Substitutions in a nanobody against a two-component system response regulator

Target, a two-component system response regulator or one domain of it: MTHGTILVVEDDIIIATLLQTRLKKLGFSVVHISATAEDAIMKATELKPDLALMDIRLKGESDGIGAAEAIREKENIPVIYLTSHSDEDTLERAKKTKPAGYIIKPFTDDILRTTIEIALYSSGKTG

Starting nanobody, numbered sequentially along the chain: QVQLQESGGGLVQPGGSLRLSCAASGTGSLSNYVGWYRQAPGKERELVASIFRDGFTIYAESVEGRFTISRDNVKNTLYLQMNSLKPEDTAMYYCRDGMRDSWGQGTQVTVSS

Predicted complex (target, then binder):
């Protein structure tokens, strides 16, 4: 049995709180919630979570796609995007970062669990 | 908004050196994740080197040991020192701010005798 450690990157406190509650219920550990792309890169470097859940849209000049690319390139940490139907215009750019998965808001516990489990299995193989 | 302007390209003989500069201007500064890319005619754009605000660097295998990326966070400028240039380094070189997916217009590097 292994607990997965997760960095949540989400600037909407309601969604972030929901994610934290549901992830804990599913047996995962949320090591930090970042509200900005810059904090996400710093915390991924500092805490080296097993996975990052990344909102595609973040406030400010930088978006979640840039942060995801940076985290993956620097730390080789898998990233799952949190998306909505209104994010279709950014989807082509997001695909090029080769994420470990997508979760469309609003989400179910089953989708959250299975998407994370598949991503962790794929990234956790030794050899 | 950040605007990126490359300079320092040109014609050089094999074995020569060039130093590229990328100045960031506008309302923003260079982000945490910046780098140089290049595109030769008929080929896809490829990563040459990246650098993070904390100094961590990534190089393409084809340039490692010959090229050095650096950044000046005070002057908002990204640099690429290119030594021991080869004909296969011939390409248009682009500065990129990866956090914003912003690109410069490019500067041509041509290595030929």
């Amino acid at each position: 049995m292994t607990h997965g450690t997760i960095l949540v990157v989400e600037d909407d406190i309601i969604i972030a709180t929901l994610l934290q509650t549901r992830l804990k219920k599913l047996g995962f550990s949320v090591v930090h919630i970042s509200a900005t792309a810059e904090d996400a890169i710093m915390k991924a470097t500092e805490l080296k979570p097993d996975l990052a859940l990344m909102d595609i849209r973040l406030k400010g000049e930088s978006d979640g796609i840039g942060a995801a690319e940076a985290i993956r390139e620097k730390e080789n940490i898998p990233v799952i995007y949190l998306t909505s139907h209104s994010d279709e215009d950014t989807l082509e750019r997001a695909k090029k970062t080769k994420p470990a998965g997508y979760i469309i808001k609003p989400f179910t516990d089953d989708i959250l669990r299975t998407t994370i489990e598949i991503a962790l299995y794929s990234s956790g193989k030794t050899g | 908004q950040v605007q990126l302007q490359e300079s320092g390209g040109g014609l050089v003989q094999p074995g020569g050196s060039l130093r590229l500069s990328c100045a960031a201007s506008g309302t923003g500064s260079l982000s945490n994740y910046v780098g140089w890319y290049r595109q030769a005619p008929g080929k896809e754009r490829e990563l040459v080197a990246s650098i993070f605000r904390d100094g961590f660097t990534i190089y393409a295998e084809s340039v490692e040991g010959r090229f050095t990326i650096s950044r000046d966070n005070v002057k908002n400028t990204l640099y690429l020192q290119m030594n021991s240039l080869k004909p296969e380094d011939t390409a248009m070189y682009y500065c990129r701010d990866g956090m914003r997916d912003s690109w410069g217009q490019g500067t041509q590097v041509t290595v030929s005798s």

All structures and effects on binding described here were computed predictions, not measurements.

The first trial combined Y33F in the binder's CDR1 with F52T in CDR2 and ranked far worse than the starting design. Y33 had hydrogen-bonded to target E69 and rested on E69 and A70, while F52 lay against target A70 and K74. The variant, missing both a hydroxyl and a ring, could not be placed reliably, and either loss might have been responsible.

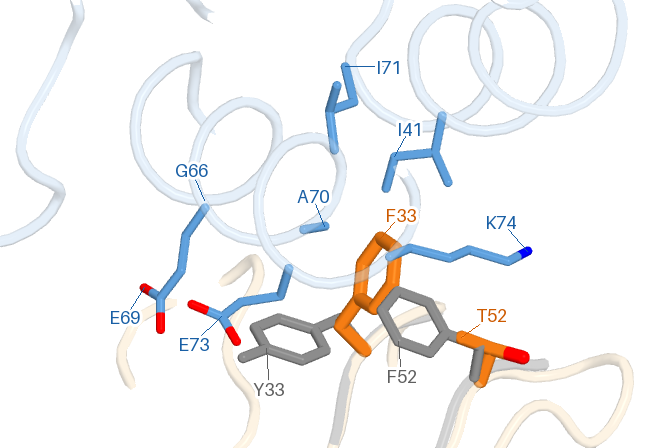
Y33F and F52T overlaid on the earlier pose near target E69, A70 and K74, with old side chains gray, new ones orange and target residues blue. These views use one predicted model apiece and draw its polar contacts as dashes; the description keeps to bonds found in a majority of the models.

With D54Y in CDR2, predicted affinity was far lower. D54 had formed a salt bridge with target K74, and no dependable pose emerged without it. A bulky, neutral ring was probably a poor replacement for a small acid facing a lysine.

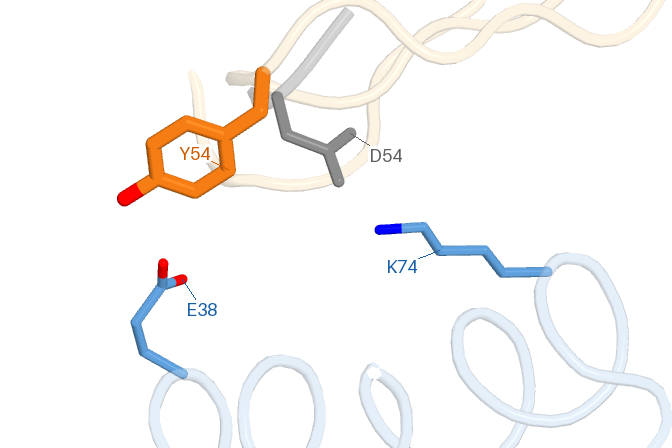
D54Y overlaid on the earlier pose, with target E38 and K74.

R53Q and F56Y, both in CDR2, together ranked better, and this variant became the incumbent. R53 had made a salt bridge with target E38, whereas Q53 had no consistent partner, and binder N32 also stopped leaning on E38. Y56 lay against target K74 just as F56 had. The contacts did not explain the gain, but the bridge from position 53 was evidently dispensable.

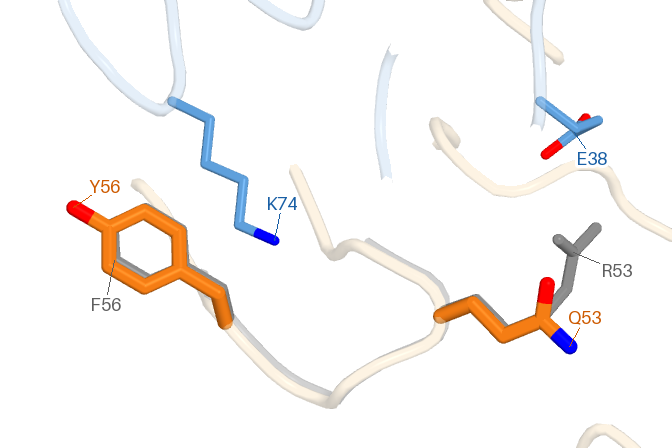
R53Q and F56Y, with target E38 and K74.

Pairing Y33H with the reversion Y56F gave lower predicted affinity. In the incumbent, Y33 hydrogen-bonded to target E69 and E73 and covered E69 and A70; the shorter histidine kept only A70. F56 still met target K74. Lost reach at position 33 was a plausible cause, although the reversion may have contributed.

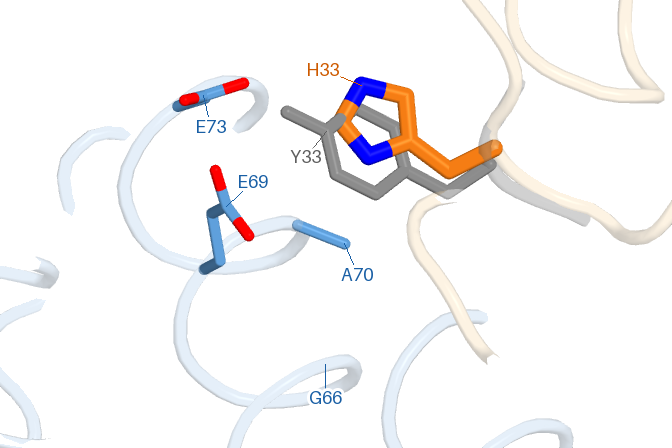
Y33H, with target E69, A70 and E73.

The next trial, D54N with R96N in CDR3, ranked far worse. Neutral amides replaced the charges that had linked binder D54 to target K74 and binder R96 to target E69. The complex became uncertain, and the two losses could not be separated.

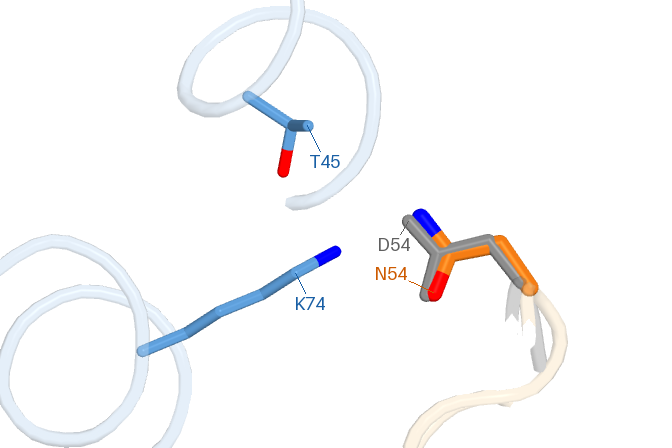
D54N overlaid on the earlier pose, with target T45 and K74.

Two arginines in CDR1, S31R and Y33R, left predicted affinity far lower. S31 had only grazed target E38, while Y33 had engaged E69, A70 and E73. Those glutamates might have seemed to invite positive charge, yet no convincing pose resulted. Arginine perhaps could not reproduce the fit of the tyrosine ring.

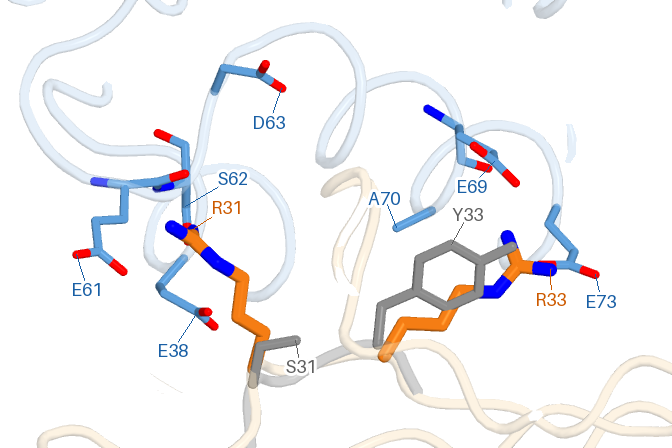
S31R and Y33R overlaid on the earlier pose, with target E38, E69, A70 and E73.

On its own, R96V ranked far worse. Valine had neither the length nor the charge to keep the salt bridge with target E69, and the binder's placement became unreliable. This trial isolated position 96 and suggested that the bridge was an anchor.

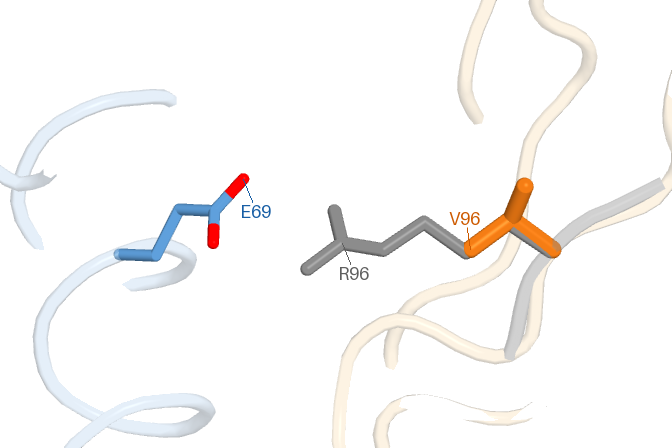
R96V overlaid on the earlier pose, with target E69.

Predicted affinity was also far lower for R96L with D101E in CDR3. R96 had paired with target E69 and D101 with target R93, and the variant yielded no trustworthy complex. Losing the arginine could have been enough, so the trial said little about the longer acid at 101.

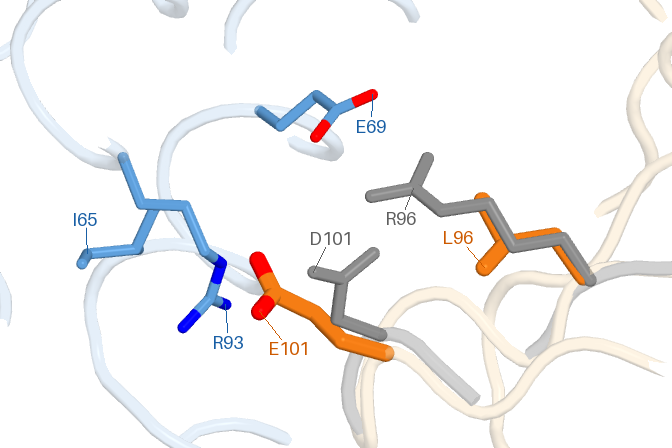
R96L and D101E overlaid on the earlier pose, with target E69 and R93.

Combining D54G with G98I in CDR3 produced a design that ranked far worse. The first substitution removed the acid facing target K74, and the second put a branched side chain where glycine had just brushed target G66. Lost charge or crowding could explain the unresolved pose.

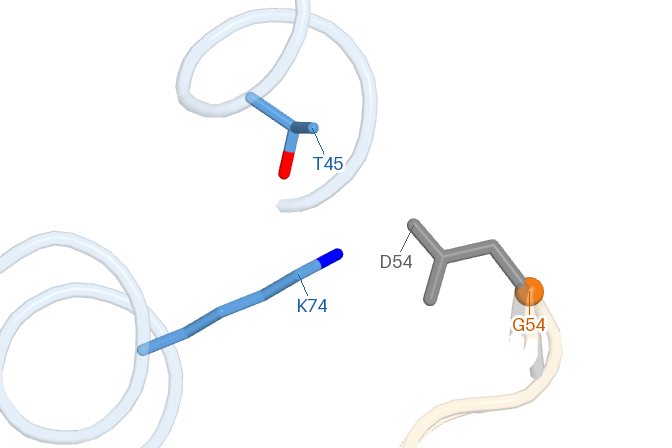
D54G overlaid on the earlier pose, with target T45 and K74.

With M99L in CDR3, predicted affinity was higher, and the variant replaced the incumbent, carrying Q53 and Y56 along. Methionine had spread over target A37, I41, S62, G66 and A67. Leucine kept A37, I41 and G66, gave up S62 and A67, and added E38. Its more compact, less flexible side chain may have fitted this largely nonpolar patch more snugly.

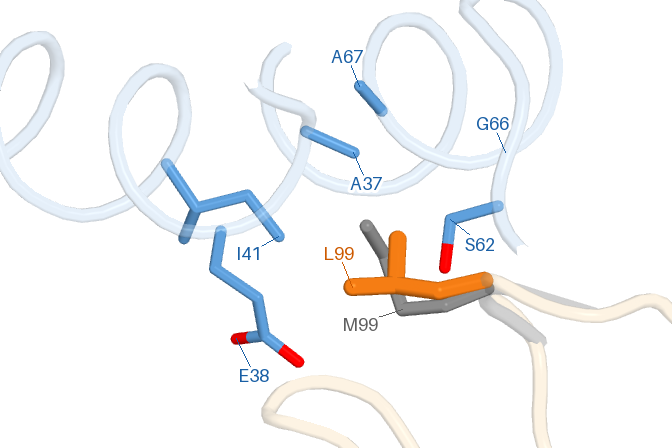
M99L, with target A37, E38, I41, S62, G66 and A67.

F52I together with Y56F ranked far worse. In the incumbent, F52 spanned target I41, A70 and K74, and Y56 lay along K74; the variant had no well-defined pose. Y56F had appeared earlier without disrupting the pose, so suspicion fell mainly on losing the flat ring at 52, though that was not tested alone.

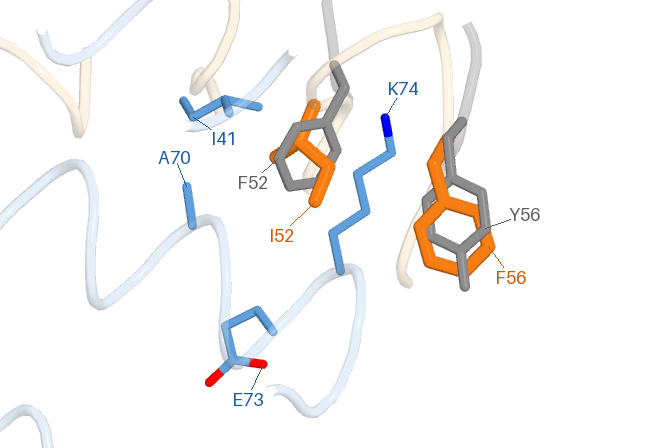
F52I and Y56F overlaid on the earlier pose, with target I41, A70 and K74.

Y56R made predicted affinity far lower. The tyrosine's contact with target K74 gave way to a glancing one between arginine and target T45. The whole binder shifted, and its L99 came off target I41 and G66. Placing a positive charge beside a lysine, with no ring to cover it, probably drove the movement.

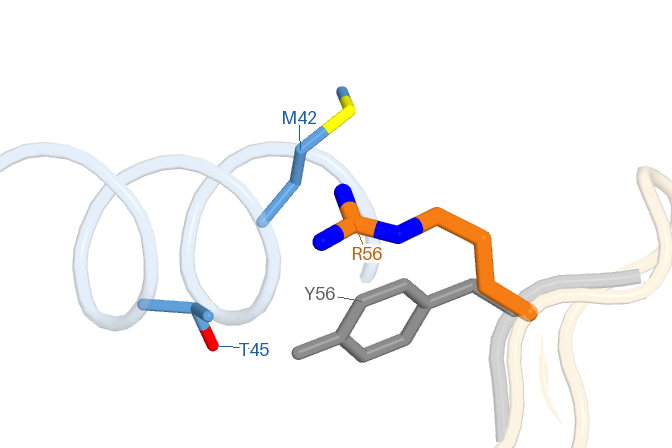
Y56R with the old binder overlaid on the new pose, beside target M42 and T45.

The single substitution L99R ranked far worse. Leucine had sat against target A37, E38, I41 and G66, and with arginine no credible complex formed. Despite the nearby glutamate, this patch seemed unable to accommodate a long, charged side chain.

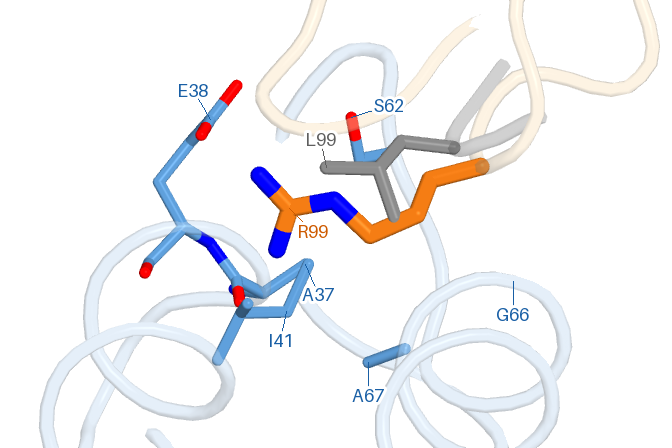
L99R overlaid on the earlier pose, with target A37, E38, I41 and G66.

N32S in CDR1 with I58T in CDR2 ranked about the same, and the incumbent stayed. S32 kept the backbone hydrogen bond to target E38 and added another bond to that residue, but lost the asparagine's contact with target I41. T58 still rested on target E73 and now hydrogen-bonded to it. Elsewhere, binder S50 bonded to E73, Y33 touched it, and Q1 settled against target E61. The extra polar contacts brought no net gain, perhaps because they only replaced bonds to water.

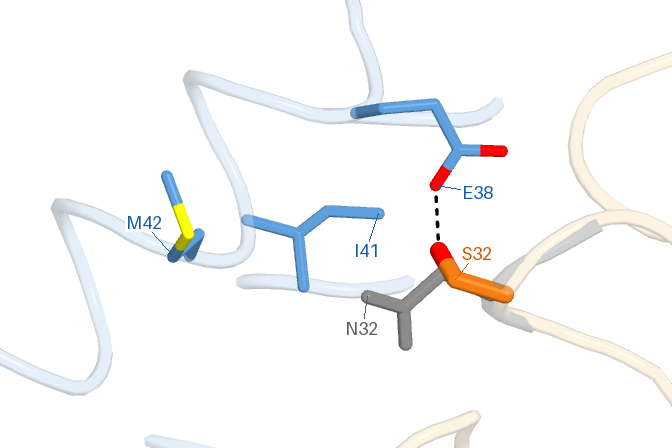
N32S, with target E38, I41 and M42.

For F52H with L99S, predicted affinity was far lower. Smaller, more polar residues replaced the ring on target I41, A70 and K74 and the leucine on target A37, E38, I41 and G66. The pose was left in doubt, plausibly because both nonpolar contacts were weakened at once.

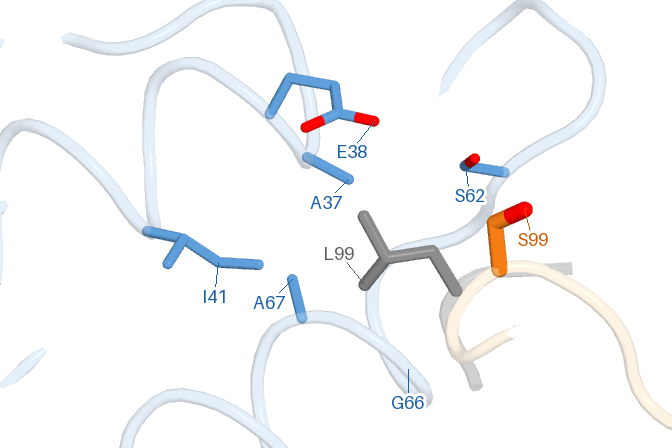
L99S overlaid on the earlier pose, with target A37, E38, I41 and G66.

F52Y left predicted affinity essentially unchanged and was not carried forward. The ring stayed on target A70 and K74 but left I41, while the tyrosine hydrogen-bonded to E73 and the backbone of A70. Binder S50 also bonded to E73, and L99 reached target A67. These gains may have merely offset the lost I41 contact and the cost of burying a hydroxyl.

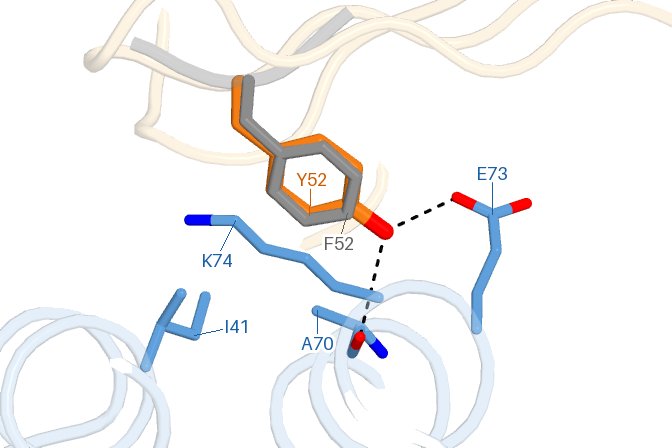
F52Y, with target I41, A70, E73 and K74.

L99I and R100Y in CDR3 together ranked worse. Isoleucine retained target A37 and I41 but lost E38 and G66. R100 had lain along target E61 and formed a salt bridge with it, whereas tyrosine touched S62 instead. Either the altered branching or the missing bridge could have accounted for the decline.

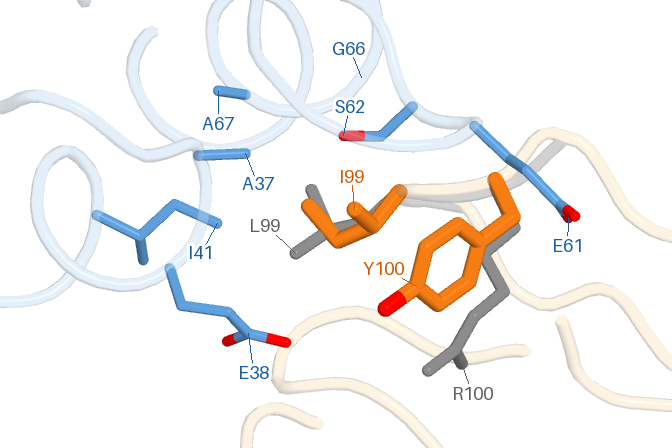
L99I and R100Y, with target A37, I41, E61, S62 and G66.

With S31N in CDR1, predicted affinity was lower. Serine and asparagine both only skimmed target E38, so the contacts offered no explanation.

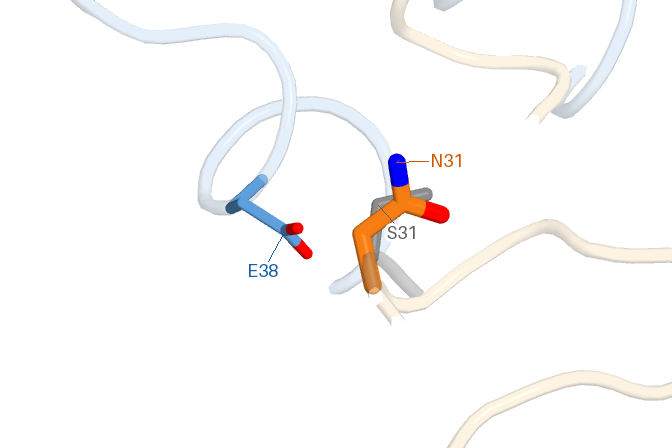
S31N, with target E38.

The best design overall carried R53Q, F56Y and M99L. It ranked far better than the starting design, and its interface was predicted with confidence.

Final sequence: QVQLQESGGGLVQPGGSLRLSCAASGTGSLSNYVGWYRQAPGKERELVASIFQDGYTIYAESVEGRFTISRDNVKNTLYLQMNSLKPEDTAMYYCRDGLRDSWGQGTQVTVSS

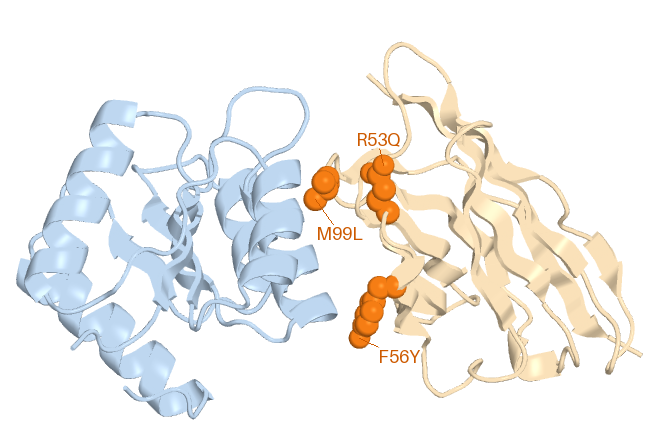
The whole final complex, with the target pale blue, the binder pale orange and side chains that differ from the start as orange spheres.

The predictions favored a binder that covered the nonpolar surface around target A37, I41, G66 and A70 and matched the charges around it. Leucine was the preferred residue at binder position 99, ahead of methionine and far ahead of arginine. Position 52 took phenylalanine or tyrosine about equally. Position 56 suited an aromatic ring against target K74, with tyrosine in the best design. Y33 supplied both a ring over target A70 and a hydrogen bond to E69, although it was only ever changed alongside another residue.

Among the charges, the clearest preferences were for binder D54 opposite target K74 and binder R96 opposite target E69, since every variant lacking either ranked far worse. Binder R100 and D101, facing target E61 and R93, looked worth keeping on weaker evidence. Position 53 needed no bridge to target E38, and positions 32 and 58 jointly tolerated small hydroxyl-bearing residues. The predictions argued against neutralizing 54 or 96, placing arginine at 56 or 99, enlarging S31, or assuming that more hydrogen bonds would make a better design.